A binder to this site on Cas2, a CRISPR-associated endoribonuclease from Endozoicomonadaceae, has a mixed chemical problem to solve. It must cover nonpolar and aromatic side chains on the target's strands while accommodating the charges and backbone groups of the surrounding helices and loops.

The target sequence: MGTRDEMLAAYDVTNNKNRNKLVDQLKDLGLVPIQKSVMWGYLSKAEQSAVMRIYEELLEKTDRAFLIRANLTKQLNKFAGTVPTDIKEPQAYDIL

The starting nanobody: EVQLVESGGGLVQAGGSLRLSCVASGIDIDDLPFAWYRQPPGNERDWVATILDGWVFYADSVKGRFTVSRDNAKNTLYLQMNSLEPEDTATYYCWDVENKIWGQGTLVTVSS

A model of the two together, with the target as the first chain:
Amino acid sequence: MGTRDEMLAAYDVTNNKNRNKLVDQLKDLGLVPIQKSVMWGYLSKAEQSAVMRIYEELLEKTDRAFLIRANLTKQLNKFAGTVPTDIKEPQAYDIL
Amino acid sequence: EVQLVESGGGLVQAGGSLRLSCVASGIDIDDLPFAWYRQPPGNERDWVATILDGWVFYADSVKGRFTVSRDNAKNTLYLQMNSLEPEDTATYYCWDVENKIWGQGTLVTVSS
């Protein structure tokens, strides 16, 4: 088992079949979706290379994608939007 | 050695509810990342949800009906499934994102 890096994969793929294949192959490498068109997880160097080969195979001329090292687990205070409500206490203006 | 064991699956009628459990051993689940997947009969595994610390991300098809939670005292992840539909029929798996370990799965069958 080699060293794994925390990685963030993002893509803009317009063809639905290609996008579904891309997502399936990234899942097979152990990445999980965290928002639309963004997947995250831990990849070895070989797995990172596999992601780049998957991009090369499935992306068309107008598609875009990248893979970067991330420090996402230390940056959760930089997340915004809808959060899980099962542990959030009600507030005066949460009347919706 | 890290192991994940799902349970709570069974037969339920459409509109019903089930709560699945994923019990971890060999690690404390704490704030570590996990995911739920499901595999409908004859199909590939589909992503259901990801939990990352206090954040939960859901597939569009289950949003509003399914809720993920964790109980660190019991070292257990939960998937509360409400308003079940026949299309939710699948074997449900939990996935340890960091250690890349699948559970054994638990079968959910939703009848019309």

Every structure and effect on binding here is computed rather than measured. Numbering runs sequentially along each chain, without an antibody scheme, and residues belong to the binder unless assigned to the target. Each mutant is built on, and compared with, the best design so far, called the incumbent.

## Mutant 1

D53Y replaces a CDR2 aspartate resting on target Leu76, and W95L replaces a CDR3 tryptophan lying against target Gly30. With these substitutions, the binder is predicted to bind less avidly. No reliable arrangement of the complex emerges. Glycine leaves its backbone accessible to a flat ring, which leucine may imitate poorly.

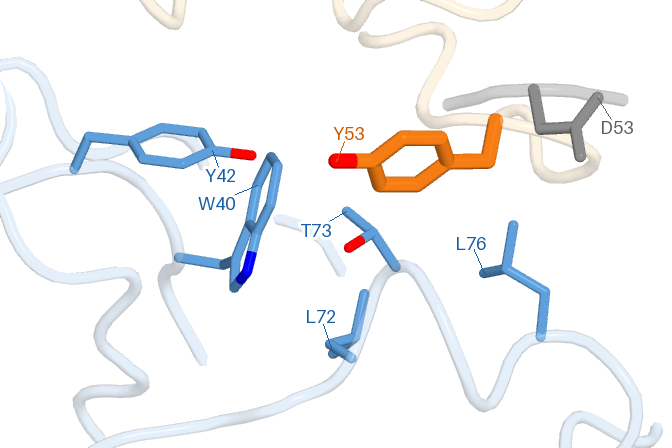
D53Y overlaid on the incumbent's pose near target Trp40 and Leu76, with the old side chain gray, the new one orange and target residues blue. Only one of the repeated predictions is pictured each time, with dashes for its possible hydrogen bonds; the text counts only contacts that most of the models share.

## Mutant 2

G54T adds a side chain where glycine grazes target Pro84, while W95Q puts an amide in place of the ring on target Gly30. The way I read the prediction, this is a large loss for binding. The binder's placement is uncertain, though losing Trp95 is again a plausible cause.

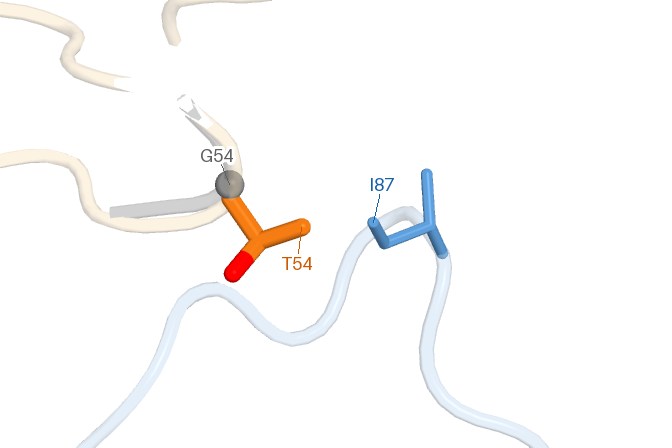
G54T overlaid on the incumbent's pose, with target Ile87.

## Mutant 3

F57N removes a ring touching target Ile34 and Phe79, and W95A removes the one on target Gly30. If tested, this mutant is expected to come out far behind the incumbent. Its contacts cannot be assigned, but giving up both aromatics probably sacrifices much buried surface.

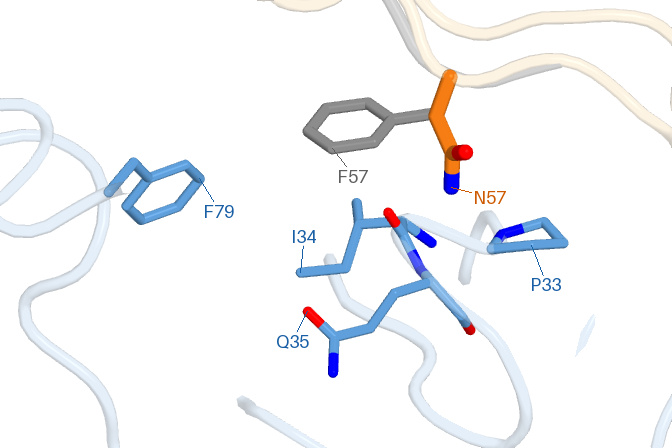
F57N overlaid on the incumbent's pose, near target Ile34 and Phe79.

## Mutant 4

E98R reverses a charge beside target Tyr42. K100H replaces a lysine that forms a salt bridge with target Glu47 and hydrogen-bonds to the backbone of target Leu29 and Tyr42, but also sits against positively charged target Arg4. The computed binding call is a gain, and both substitutions carry forward.

The binder shifts, with Arg98 still on target Tyr42. His100 keeps the bond to that residue's backbone and adds one to target Arg4. Relieving repulsion with a mostly neutral histidine may outweigh the losses, which include the salt bridge and Thr50's bond to the backbone of target Pro33.

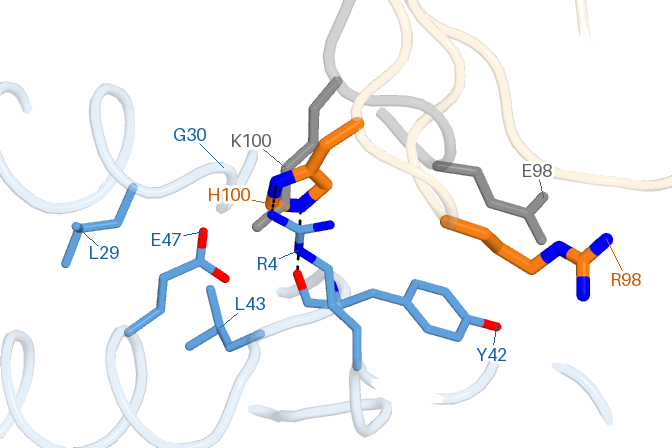
K100H and E98R with target Arg4, Tyr42 and Glu47.

## Mutant 5

D53N neutralizes the aspartate on target Leu76, and Y58K replaces a tyrosine that just reaches target Ile87. With these changes, the modelled interaction is essentially undisturbed, so the incumbent stays. Asn53 additionally touches target Thr73, Lys58 forms a salt bridge with target Asp86, and Val56 meets the same aspartate. The cost of shedding water may cancel these gains.

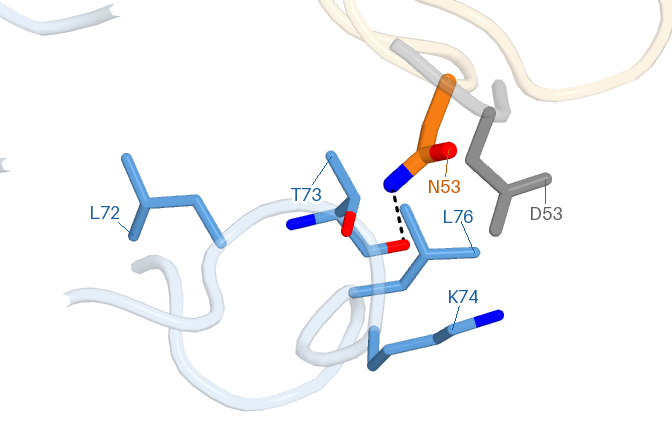
D53N beside target Thr73 and Leu76.

## Mutant 6

Y58N, W95V and R98Q shrink side chains that, respectively, brush target Ile87, cover target Gly30 and lean on target Tyr42. For predicted binding, the combination is strongly detrimental. There is no dependable structure to inspect, but Trp95 replacement is common to every loss so far.

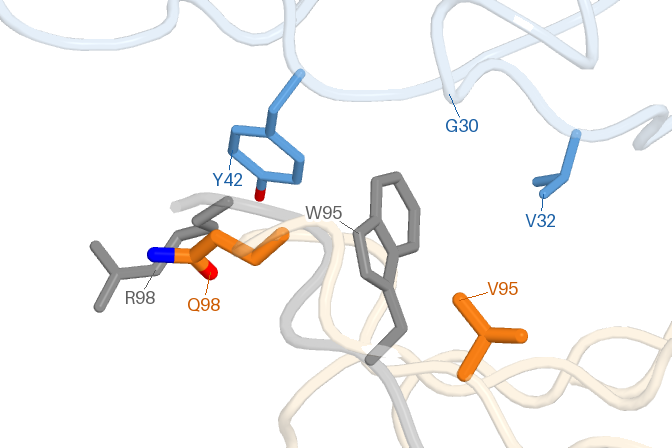
R98Q and W95V with target Gly30, Val32 and Tyr42.

## Mutant 7

P33T alters the CDR1 proline on target Trp40, T50Y enlarges the threonine on target Val32, and D53H changes the contact with target Leu76. With these, the binder may well bind far less avidly, according to the prediction. Its position is unresolved. Tyrosine could crowd the target strand, or losing proline could loosen CDR1.

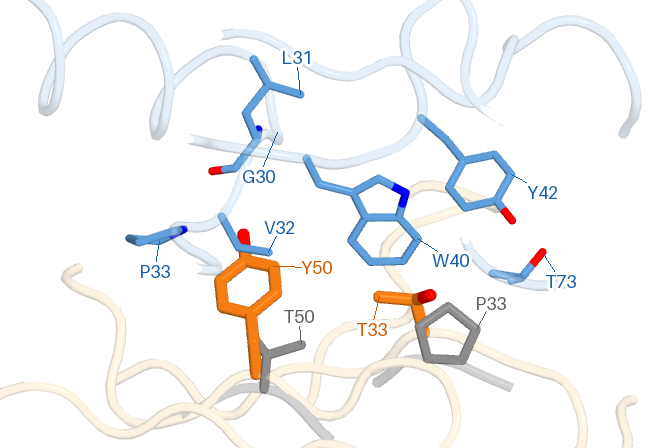
T50Y and P33T overlaid on the incumbent's pose, near target Val32 and Trp40.

## Mutant 8

T50R brings a long cation to the contact with target Val32. L52I reshapes a leucine nestled among target Trp40, Leu72, Thr73 and Leu76, and D53S shortens its neighbor on target Leu76. As I see it, this is a large predicted loss. The complex is poorly defined; burying charge at 50 or moving the branch point at 52 could each spoil a close fit.

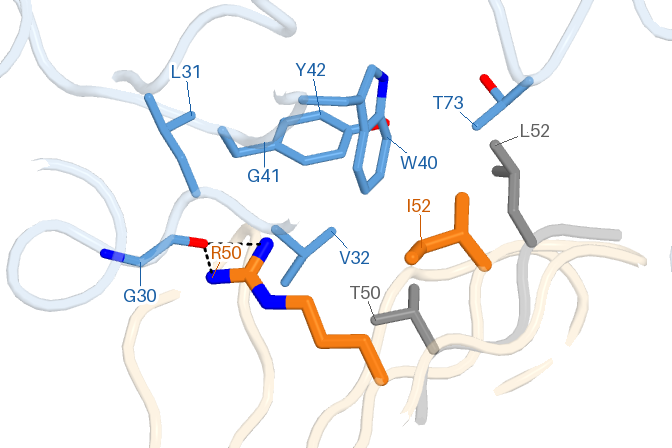
L52I and T50R with target Val32, Trp40 and Thr73.

## Mutant 9

F57H makes the ring on target Ile34 more polar, and R98A trims the arginine on target Tyr42. In a test, this mutant is expected to come out about level with the incumbent, which is retained.

In a shifted pose, His57 touches target Pro33, Ile34 and Gln35, and Ala98 still reaches target Tyr42. Thr50 regains its hydrogen bond, while Trp55 leaves target Val83. Arginine's charge therefore seems dispensable, although compensation is possible.

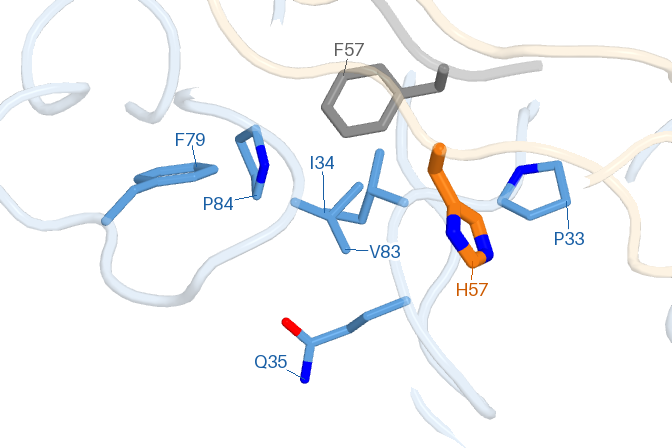
F57H with target Pro33, Ile34 and Gln35.

## Mutant 10

T50H, D53A and F57S change the residues touching target Val32, Leu76 and Ile34, respectively. The predicted binding call is a loss. As the binder moves, His50 spans target Val32 and Ile34 and Ala53 keeps target Leu76, but Ser57 only skims target Pro33. Histidine's added contact may not repay the missing ring at 57.

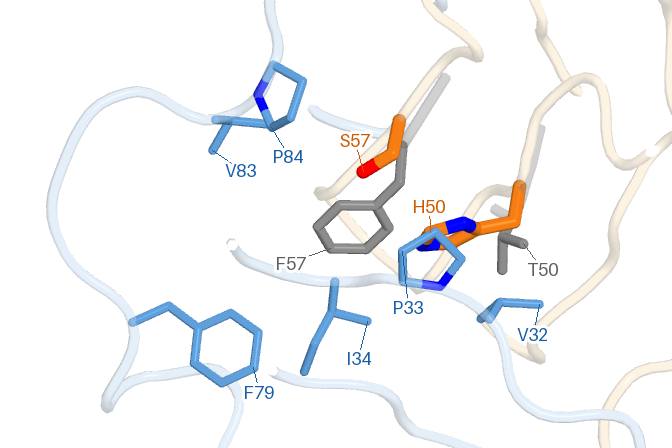
F57S and T50H with target Val32, Pro33 and Ile34.

## Mutant 11

V97E puts an acid where valine meets target Trp40, and R98P replaces the arginine on target Tyr42. Due to this pair, the modelled interaction is severely undermined. With no trustworthy geometry, I can only infer that a carboxylate suits this nonpolar contact poorly or that proline distorts CDR3.

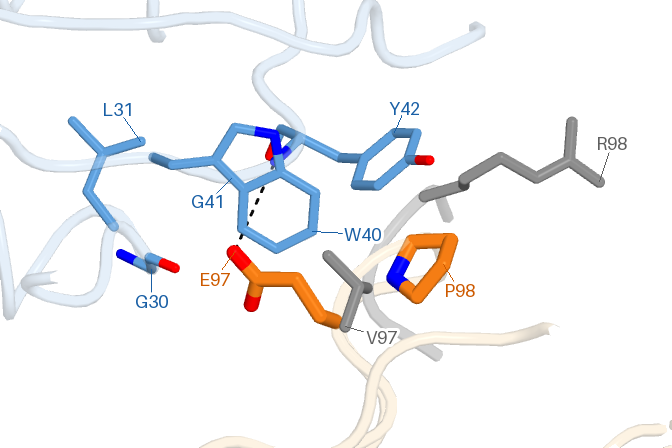
V97E and R98P with target Trp40 and Tyr42.

## Mutant 12

T50D introduces charge at the contact with target Val32, and W95F reduces the ring on target Gly30. For binding, the pair is computed to be highly detrimental. The binder finds no clear placement. Phenylalanine may be too small a stand-in, but an aspartate stripped of water could also account for the loss.

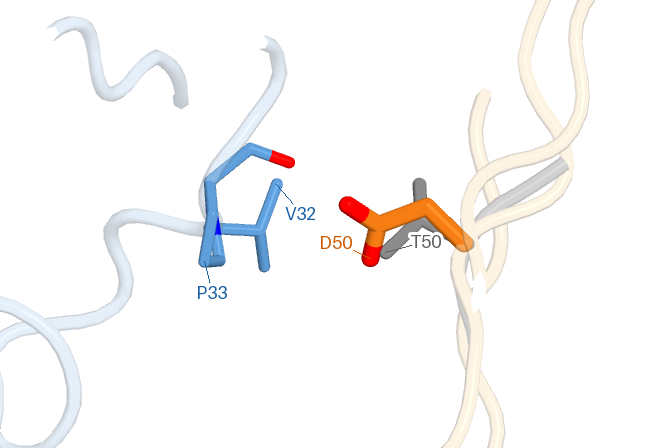
T50D overlaid on the incumbent's pose, near target Val32 and Pro33.

## Mutant 13

W55Y changes the ring on target Phe79 and Val83, V97I enlarges the valine on target Trp40, and R98E restores glutamate beside target Tyr42. With these substitutions, the binder is expected to bind less avidly. The contacts are too uncertain to explain why.

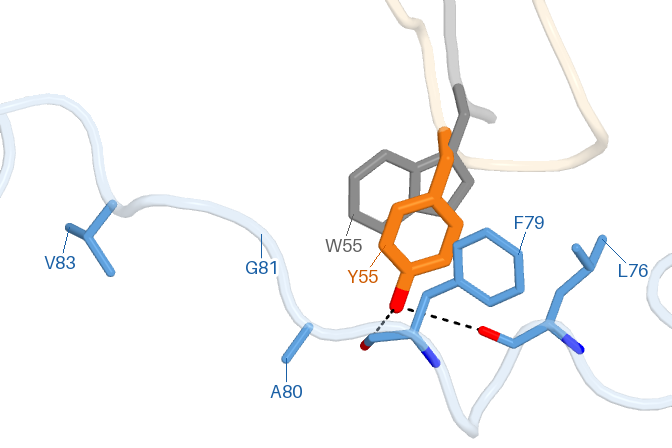
W55Y with target Phe79 and Val83.

## Mutant 14

L52A truncates the leucine among target Trp40, Leu72, Thr73 and Leu76, while F57L and R98L alter the contacts with target Ile34 and Tyr42. I read the prediction as a loss for binding.

Both new leucines keep those partners, but Ala52 has no persistent contact. The binder shifts, bringing Trp55 onto target Trp40 and off target Val83, while Thr50 and Asp53 lose their packing. Leu52 probably helps seat the whole loop.

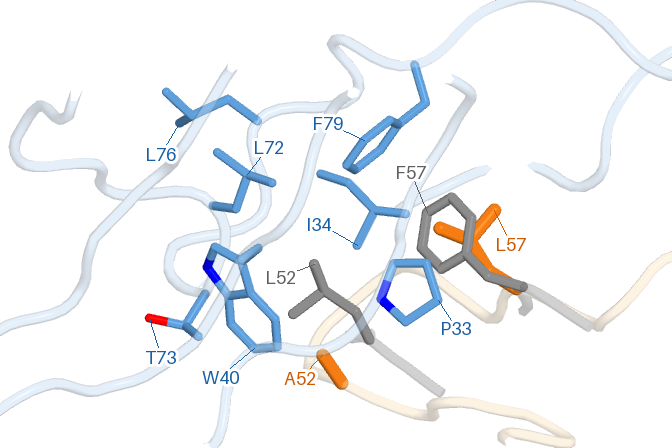
F57L and L52A with target Ile34, Trp40 and Leu72.

## Mutant 15

G54Y and V56T change CDR2 residues with no lasting target contact in the incumbent. If tested, the pair is predicted to come out ahead, and both substitutions carry forward. The pose adjusts, with Tyr54 lying against target Ile87 and Thr56 grazing target Pro84. The ring plausibly buries fresh nonpolar surface, though neither substitution is tried alone.

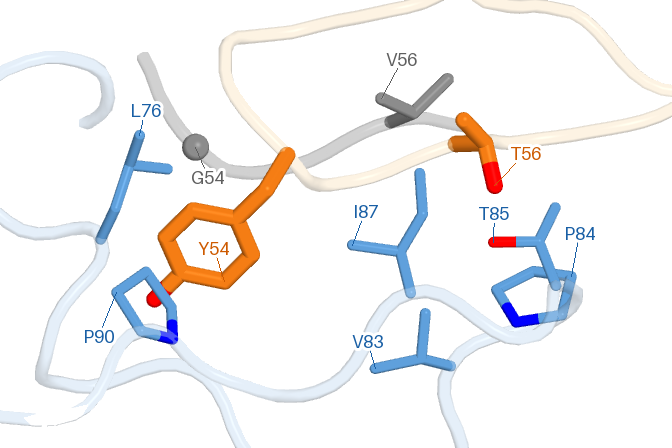
G54Y and V56T with target Pro84 and Ile87.

## Mutant 16

L52E replaces the leucine now touching target Trp40 and Leu76, and Y58H changes a tyrosine without a regular partner. The computed call is a large loss for binding. No convincing docking remains. Charge in a hydrophobic cluster is the likelier culprit, consistent with the earlier setbacks on replacing Leu52.

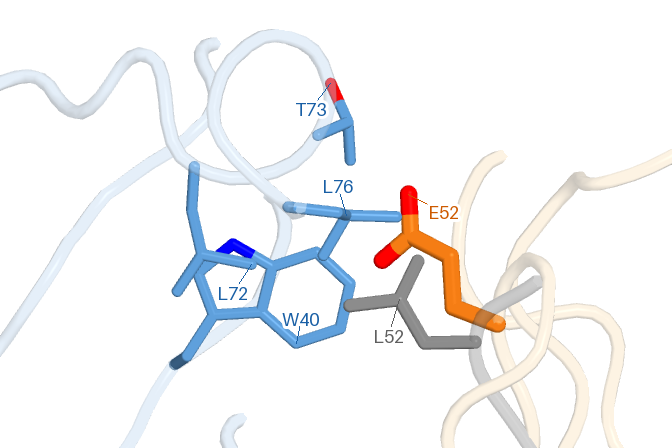
L52E overlaid on the incumbent's pose, near target Trp40 and Leu76.

## Mutant 17

D53V removes the charge on target Leu76, and W55N gives up a ring touching target Leu76, Phe79, Ala80 and Val83. Y58W enlarges the unengaged tyrosine. Due to these substitutions, the predicted interaction is greatly reinforced, and all three are kept.

The binder resettles. Val53 touches target Thr73 and Lys74, pairing backbones with the former. Asn55 stays against target Phe79, hydrogen-bonds to target Thr82 and makes a backbone hydrogen bond with target Thr85. Trp58 covers target Val83, and Asp31 gains a salt bridge to target Lys74, although Trp47 and Leu52 lose some packing. Moving aromatic bulk from 55 to 58 may let CDR2 approach the target loop closely enough for these bonds.

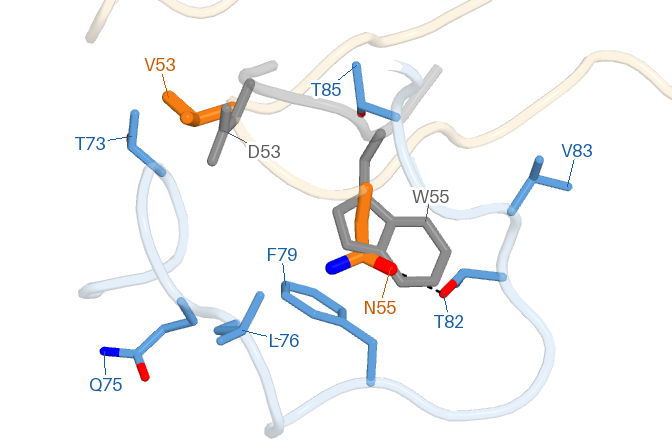
W55N and D53V with target Thr73, Phe79, Thr82 and Thr85.

## What this target wants

Mutant 17 is the best design overall, predicted to bind far better than the start. It carries D53V, G54Y, W55N, V56T, Y58W, E98R and K100H.

Its sequence: EVQLVESGGGLVQAGGSLRLSCVASGIDIDDLPFAWYRQPPGNERDWVATILVYNTFWADSVKGRFTVSRDNAKNTLYLQMNSLEPEDTATYYCWDVRNHIWGQGTLVTVSS

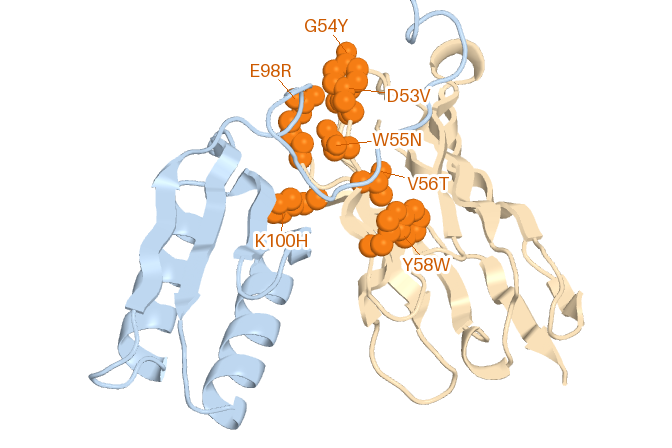
The final complex, with the target pale blue, the binder pale orange and side chains that differ from the start as orange spheres.

The predictions favor a close-fitting, uncharged center. In the confidently modelled final interface, Pro33, Thr50, Leu52 and Val97 surround target Trp40, while Phe57 covers target Ile34. Position 50 appears to need a small neutral residue and 52 leucine's particular shape, whereas 57 tolerates histidine.

Around that center, they favor a CDR2 with valine at 53, aromatics at 54 and 58, and small hydrogen-bonding residues at 55 and 56. Tyr54, Thr56 and framework Arg70 then pair backbones with the target loop from Val83 to Lys88. Near target Arg4, a mostly neutral hydrogen-bonding residue seems to suit position 100, while 98 accepts arginine or alanine.

The predictions discourage bulk at 50, charge at 50, 52 or 97, small polar residues at 57, and proline at 98. They also favor keeping Trp95: every mutant replacing it falls behind, although the final contacts do not explain why. Because the substitutions always come in groups, each of these preferences remains an inference.